# Mutations in a minibinder against a DUF177 domain-containing protein

The target is a DUF177 domain-containing protein from unclassified Eubacteriales.

Target sequence: MIINISDLMKRSNVDSINIDFEDKIDIIEICGKIIKILEPIKVTGIITTDGEIANFIGEATLKFQTECDRCINDYVSTFIMKMEEKFTNDSYSDDETEYYQMNDNKIDFTPVINHNLHMSMPMKFLCSEDCKGIINRGEIDTNEFSPFAKLNKMFKNQGGR

Starting binder sequence: SAEIQKYLMRLKLLYDFVDLMKDRGRETISIKEIRDAEREIFRGPLAEVAEKILDEYEDDEELSFDDAYELIQEIRTRFMRKHFREMQ

Predicted starting complex, target first:
Amino acid sequence: MIINISDLMKRSNVDSINIDFEDKIDIIEICGKIIKILEPIKVTGIITTDGEIANFIGEATLKFQTECDRCINDYVSTFIMKMEEKFTNDSYSDDETEYYQMNDNKIDFTPVINHNLHMSMPMKFLCSEDCKGIINRGEIDTNEFSPFAKLNKMFKNQGGR
Amino acid sequence: SAEIQKYLMRLKLLYDFVDLMKDRGRETISIKEIRDAEREIFRGPLAEVAEKILDEYEDDEELSFDDAYELIQEIRTRFMRKHFREMQ
Repeated sequence: MIINISDLMKRSNVDSINIDFEDKIDIIEICGKIIKILEPIKVTGIITTDGEIANFIGEATLKFQTECDRCINDYVSTFIMKMEEKFTNDSYSDDETEYYQMNDNKIDFTPVINHNLHMSMPMKFLCSEDCKGIINRGEIDTNEFSPFAKLNKMFKNQGGR
Repeated sequence: SAEIQKYLMRLKLLYDFVDLMKDRGRETISIKEIRDAEREIFRGPLAEVAEKILDEYEDDEELSFDDAYELIQEIRTRFMRKHFREMQ
């Protein structure tokens, strides 16, 4: 979705722009896991400016389907993602602060939403908070062939847990 | 991209390590323990971001697990903002 904010950036009597749109992103991959986005993502919020930088504060709501990490069943859930992002027409960037580039006061939100999904979506997907599946903690635990084997030896030797 | 997913997998490994320590019944985890874990798991620019963030703490500082997960999320966010921009 492309949003034109020229009135905000150019007119002193425009204090903010309300954002309410839907954006179509069908699939995202997180750590090799495929997340299907079942409906257009709903994006709401406000854009303000200090005269040079536009600031978006809002949230995105999506309905997704994926496989539960414990019971392996497909499930559907909702993810609500808080967003705060900055935009500039300039072609430079700060080393420590990321700006998205605008094109003539036009913001393409699709890459912004994609970035936020990769930064914010869970790294563990459970069909419910208390899903146990058949595998509980410890059944695929810290044996010497696991990726944690070396770390477990370090903590065992120090009397750690 | 495949490169980004590789780093996300390493972040997940650190997350899973912290989750394992919590499941063993501990109430806290130290910055030193997180640093030792990330040094075994992280590589390249992800390791650099992690070390920079961890250097803001004392090694003997103890975190709740909620704060430890938030620390991992801060590493993820700072890394993704720097590297995802470069891949656009």

All structures here are computer models, and every effect on binding is predicted from them rather than measured.

## Helix 4 of the binder

Round 1 tests R76H on the starting design, and predicted binding is greatly reduced. In the parent, binder R76 hydrogen-bonds to the backbone of target H118, M119 and M121 and lies against M119, S120 and M123. Histidine keeps only the H118 bond and the M123 contact, and binder Q5 also loses its bonds to target E29 and C31. The short ring probably cannot match the reach of arginine, whose guanidinium group can serve several backbone carbonyls at once. The starting design remains the parent.

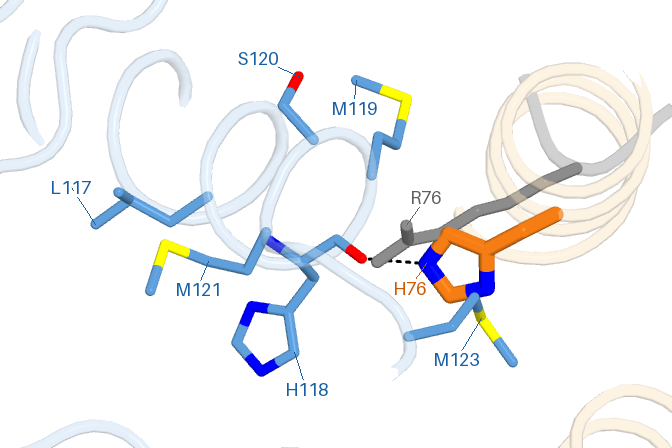
R76H beside target H118, M119, M121 and M123, with the old side chain in gray, the new one in orange and target residues in blue. These views use one predicted model apiece and draw its polar contacts as dashes; the description keeps to bonds found in a majority of the models.

Round 2 introduces R85E, which is predicted to weaken binding. Binder R85 forms a salt bridge with target E98 and a hydrogen bond with S93, whereas glutamate makes no lasting contact. Reversing the charge beside an acidic target loop plausibly turns attraction into repulsion. Arginine stays.

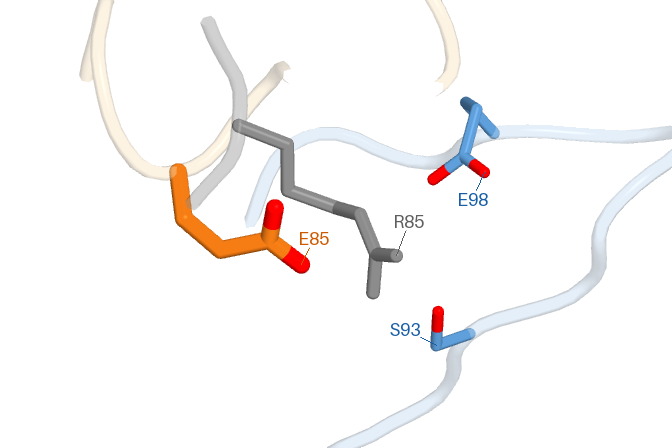
R85E with target S93 and E98.

## Helix 1 and its neighbours

In round 3, Y15D and Q73I together give a poorer predicted binder. Binder Y15 rests on target K124, and the aspartate replaces this with a salt bridge to K124 and a contact with M123. On helix 4, isoleucine cannot reproduce the hydrogen bond from binder Q73 to the backbone of target M119. The pose shifts, and binder K12 loses its bond to the M123 backbone. The new salt bridge evidently does not offset the other changes, although the two mutations cannot be judged separately. Neither is kept.

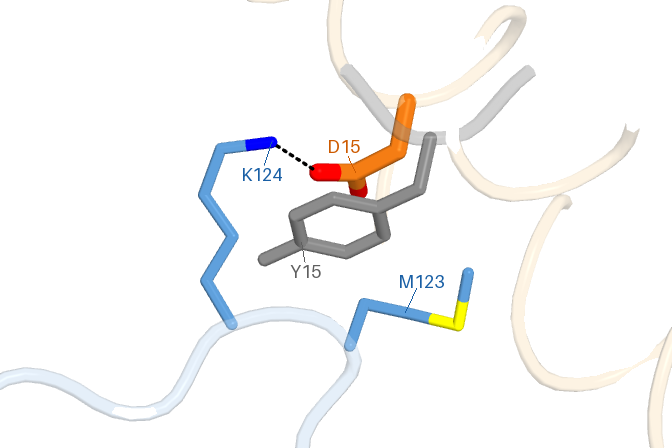
Y15D with target M123 and K124.

Round 4 makes Y15Q alone, and predicted binding is improved. Binder residue 15 trades its contact with target K124 for one with M123. Elsewhere, binder Q5 adds a hydrogen bond to the backbone of target G32 and a contact with I30, and binder L13 reaches target F148, while the salt bridge between binder K52 and target E96 disappears. A slimmer, neutral side chain may let helix 1 settle more closely along the target. This variant becomes the parent.

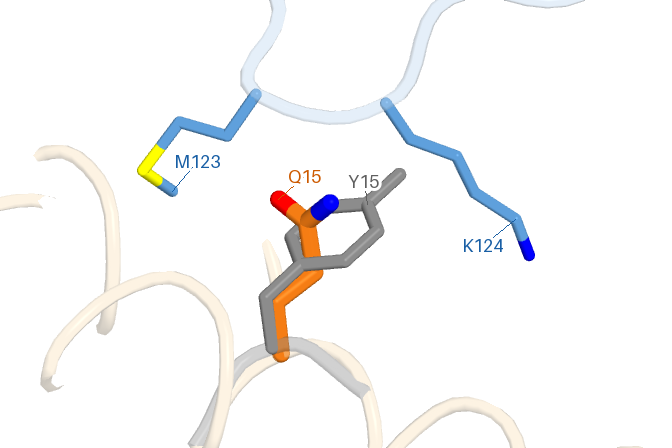
Y15Q with target M123 and K124.

With L13R in round 5, the modelled interaction gets stronger. Binder L13 sits against target P147 and F148, but arginine finds no steady partner. The pose moves, and binder F17 loses its contact with target F155, as do binder E40 and I41 with target L151. These changes are all losses, so the contacts do not explain the gain. L13R is carried forward.

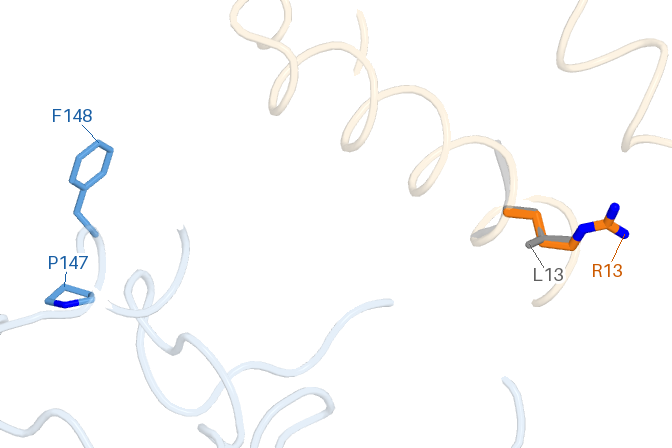
L13R with target P147 and F148.

Round 6 combines L20F and H83L and yields a better predicted binder. Binder L20 has no consistent contact, whereas the larger phenylalanine meets target S146, F148 and N152. Binder residue 83, on helix 4, stays clear of the target as either histidine or leucine. The pose adjusts, bringing binder L8 onto target I30, F17 back onto target F155 and F84 onto target M119, while binder M80 lets go of target H115 and H118. The benefit could come from the new ring, from leucine's preference for helices or from the repositioning, and it cannot be assigned to either mutation. Both enter the parent.

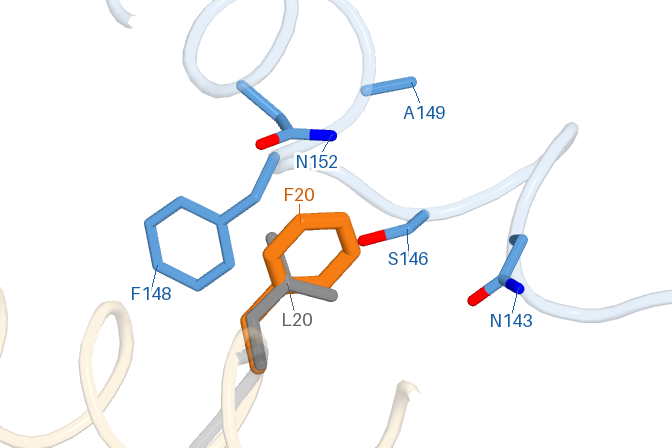
L20F near target S146, F148 and N152, with the old binder superimposed on the new pose.

## The target surface around F148, N152 and F155

Round 7 tries R24H, and predicted binding is essentially unchanged. Binder R24, on helix 1, only grazes target N143, N152 and R161, and histidine makes no steady contact. The arginine appears to contribute little in this pose. The parent is retained.

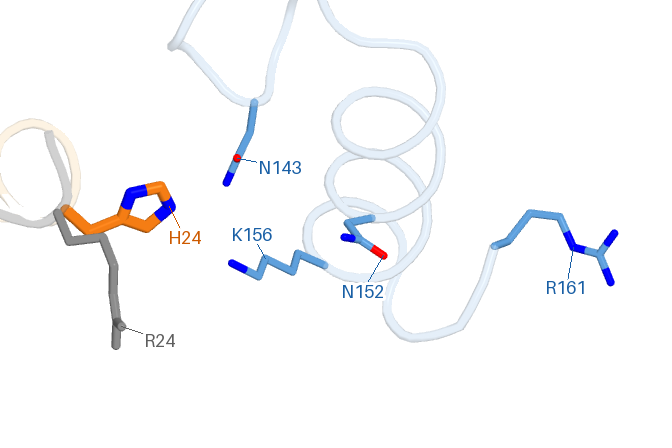
R24H with target N143, N152, K156 and R161.

The round 8 pair, F20Y and F84M, is predicted to weaken binding. Tyrosine at binder position 20 keeps the contacts with target S146 and F148, loses N152 and adds a hydrogen bond to N143. On helix 4, binder F84 covers target H115, H118 and M119, but methionine misses H118. Binder L8 also leaves target I30. Losing a broad aromatic face beside the target histidines is a possible cause, though the effect of the tyrosine cannot be separated from it. Both mutations are dropped.

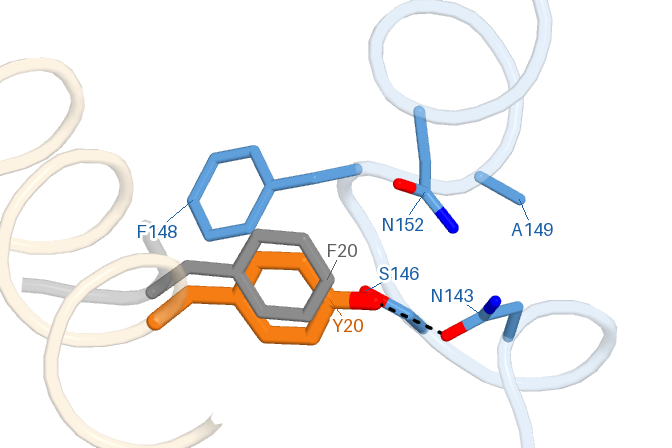
F20Y with target N143, S146, F148 and N152.

M21W and Q88H, in round 9, leave predicted binding about where it was. Binder residue 21 just brushes target N152 as either methionine or tryptophan, so the larger ring finds nothing more to cover. At the binder's C terminus, histidine gives up the faint contacts of Q88 with target Y99, Y100 and Q101. Both positions seem peripheral, and the parent stands.

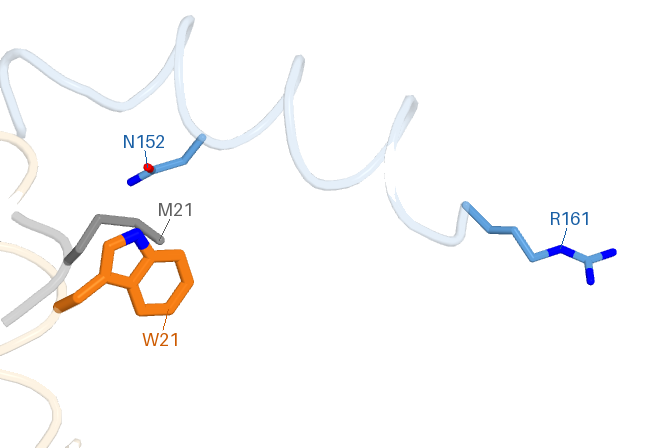
M21W with target N152 and R161.

Round 10 brings F20D and E62D, with no appreciable change in the modelled interaction. Aspartate at binder position 20 loses the ring's contacts with target S146 and F148 and scarcely reaches N152. Binder residue 62 lies in a loop and has no target partner before or after. Unless the two mutations offset each other, the F20 ring matters less than its contacts suggest, which cautions against crediting it with the gain in round 6. Neither mutation is adopted.

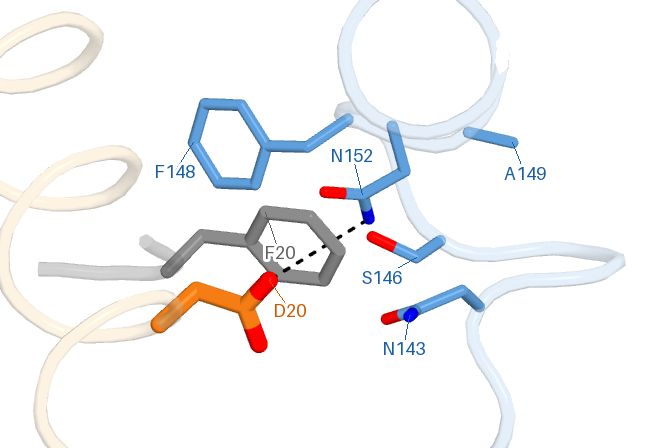
F20D with target S146, F148 and N152.

In round 11, F17E and R24E produce a predicted binder comparable to the parent. Binder F17 lies against target L151 and F155, and neither new glutamate holds a target contact. As the pose shifts, binder D16 and F20 both leave target F148, while binder M80 picks up target H118. Replacing a hydrophobic contact with a charge would often be costly, so the tolerance suggests that this patch bears little of the load. The parent is kept.

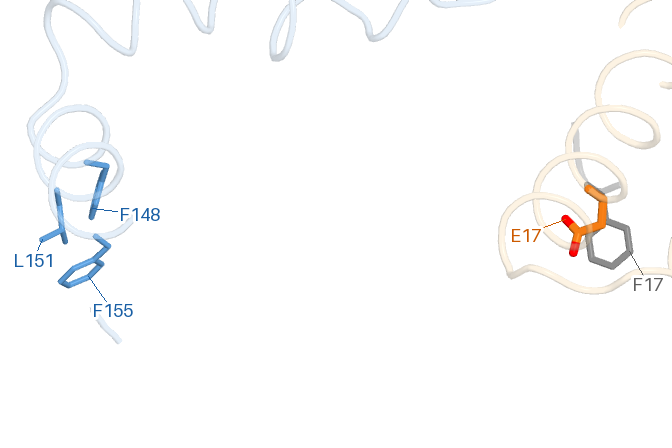
F17E with target F148, L151 and F155.

Round 12 reverses a charge on helix 2 with K32D, and predicted binding hardly moves. Binder K32 has only a glancing contact with target Q158, and aspartate has none. With no salt bridge to make or break, the sign of the charge probably matters little. The mutation is not carried forward.

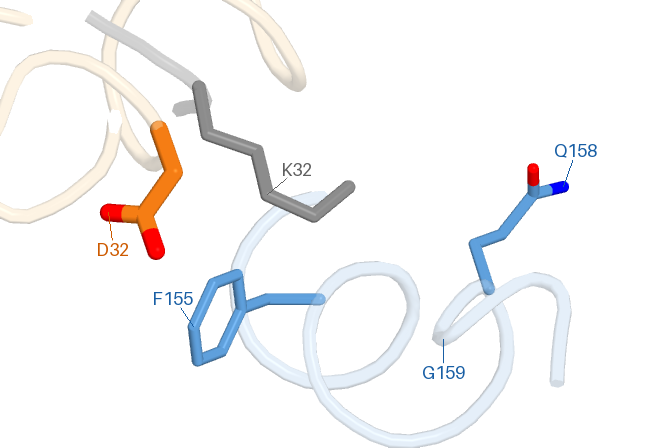
K32D with target F155, Q158 and G159.

## The target's H118–M123 stretch and the flanking surfaces

When round 13 pairs L11F with Q73D, the modelled interaction gets weaker. Binder residue 11, on helix 1, contacts target M123 as either leucine or phenylalanine. Aspartate at binder position 73 loses the hydrogen bond to the backbone of target M119, perhaps because it is shorter than glutamine and has no amide to act as a donor. The same bond disappears in round 3, which points to a role for Q73, but each case includes a second mutation. The parent keeps L11 and Q73.

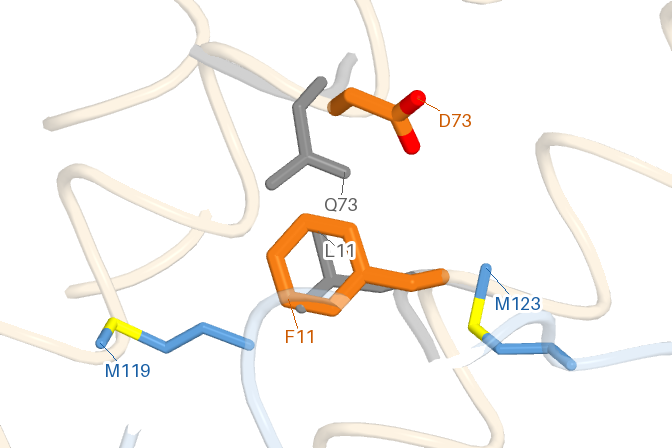
L11F and Q73D with target M119 and M123.

Round 14 places A37R on helix 2, with little effect on predicted binding. Neither alanine nor arginine engages the target steadily. The pose shifts, separating binder D16 from target F148, F17 from target F155 and F20 from target S146. As in round 11, contacts on this side seem to be given up at little cost. The parent stays the same.

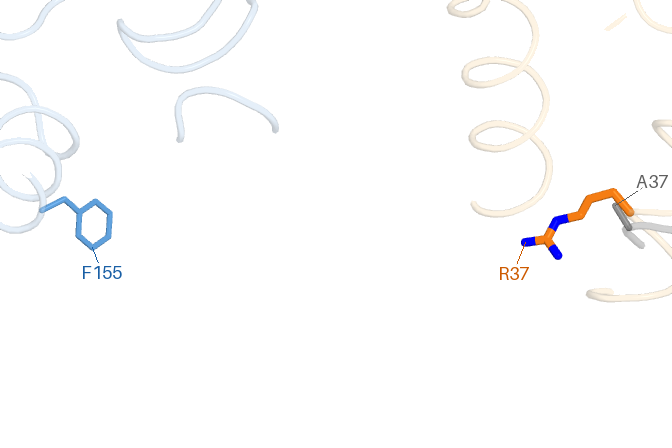
A37R with target F155.

Round 15 applies M21Q and R76P, and the result is a far poorer predicted binder. The model cannot place this variant on the target with confidence, so its contacts cannot be read. Proline lacks the guanidinium group with which binder R76 holds the target backbone, and it is also likely to distort helix 4. Given round 1 and the marginal contact of binder M21, R76P is the more likely cause, though it is not tested alone. The variant is discarded.

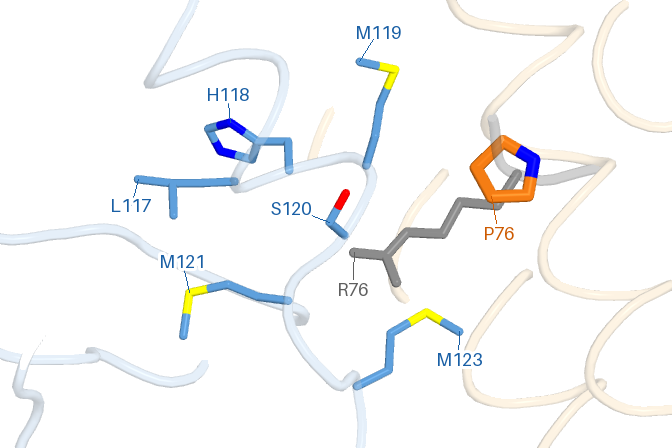
R76P near target H118, M119, M121 and M123, with the variant superimposed on the earlier design's pose.

R24Y and R76F, in round 16, are predicted to weaken binding sharply. Tyrosine at binder position 24 only skims target F155 and K156. Phenylalanine at 76 makes slight contact with target H118 and M119 and forms none of arginine's hydrogen bonds. Binder L8 gains contacts with target H118 and M123, without rescuing the design. Since other changes at position 24 are tolerated, the likely reading is that hydrophobic bulk at 76 cannot replace a long hydrogen-bond donor. Both arginines remain.

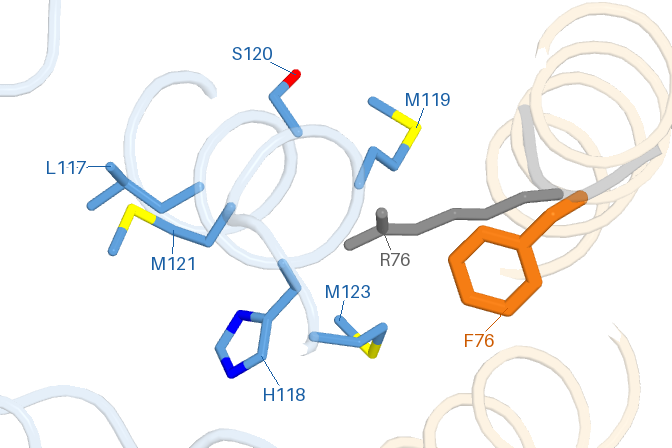
R76F with target H118, M119, S120, M121 and M123.

Round 17 makes the conservative mutation I4L, and predicted binding is effectively unchanged. Both side chains, near the start of helix 1, rest on target H118. Binder M80 gains a contact with H118, while binder L8 loses its contact with target I30. Either aliphatic shape appears to suit the site, and the parent keeps isoleucine.

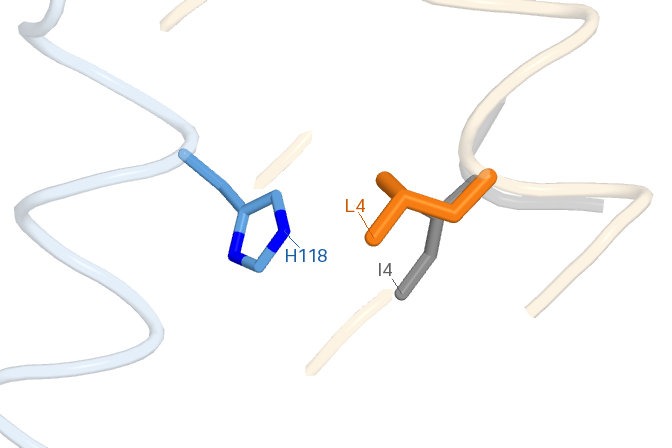
I4L with target H118.

In round 18, R81S greatly reduces predicted binding. Binder R81, on helix 4, forms a salt bridge with target E85 and lies against target E98 and M119. Serine makes no steady contact, and the binder adopts a different pose. Arginine probably helps fix the orientation, with its charge meeting the acidic residues and its aliphatic stem covering the methionine. The mutation is not kept.

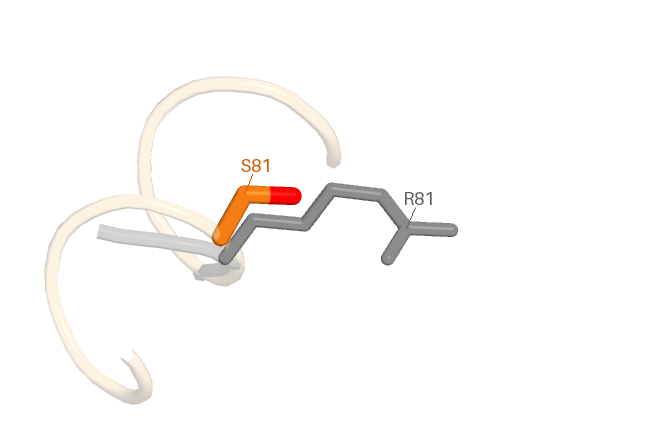
R81S with the old binder superimposed on the new pose, where no target residue is near enough to be drawn.

## The interface as a whole

The best design is the one from round 6, which carries L13R, Y15Q, L20F and H83L. It is a much better predicted binder than the starting design, and its interface is modelled with confidence.

Final binder sequence: SAEIQKYLMRLKRLQDFVDFMKDRGRETISIKEIRDAEREIFRGPLAEVAEKILDEYEDDEELSFDDAYELIQEIRTRFMRKLFREMQ

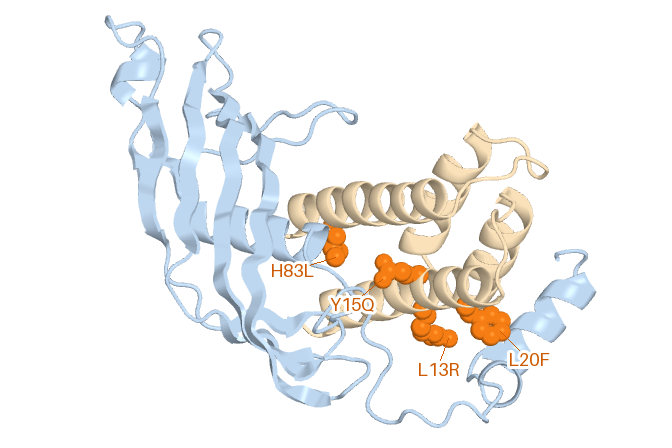
The final complex, with the target in pale blue, the binder in pale orange and the side chains that differ from the start as orange spheres.

The predictions favor an interface anchored by arginines on binder helix 4. R76 supplies long-reaching hydrogen-bond donors to the backbone of target H118, M119 and M121. R81 and R85 supply positive charge to target E85 and E98, respectively. They also lean toward glutamine at binder position 73 and phenylalanine at 84, although that evidence comes only from paired mutations.

On binder helix 1, they favor glutamine over tyrosine at position 15, beside target M123, and arginine over leucine at 13, for reasons the contacts leave open. F20 and L83 are favored as a pair. Position 4 accepts isoleucine or leucine against target H118. Binder positions 17, 20, 21, 24, 32 and 37, on the side facing target F148 to Q158, each tolerate at least one substantial change and appear to carry less of the interface.

The changes to avoid, according to the predictions, are replacing R76 with a ring or proline, shortening R81 to serine, and putting a negative charge at binder position 85 beside the target's acidic loop.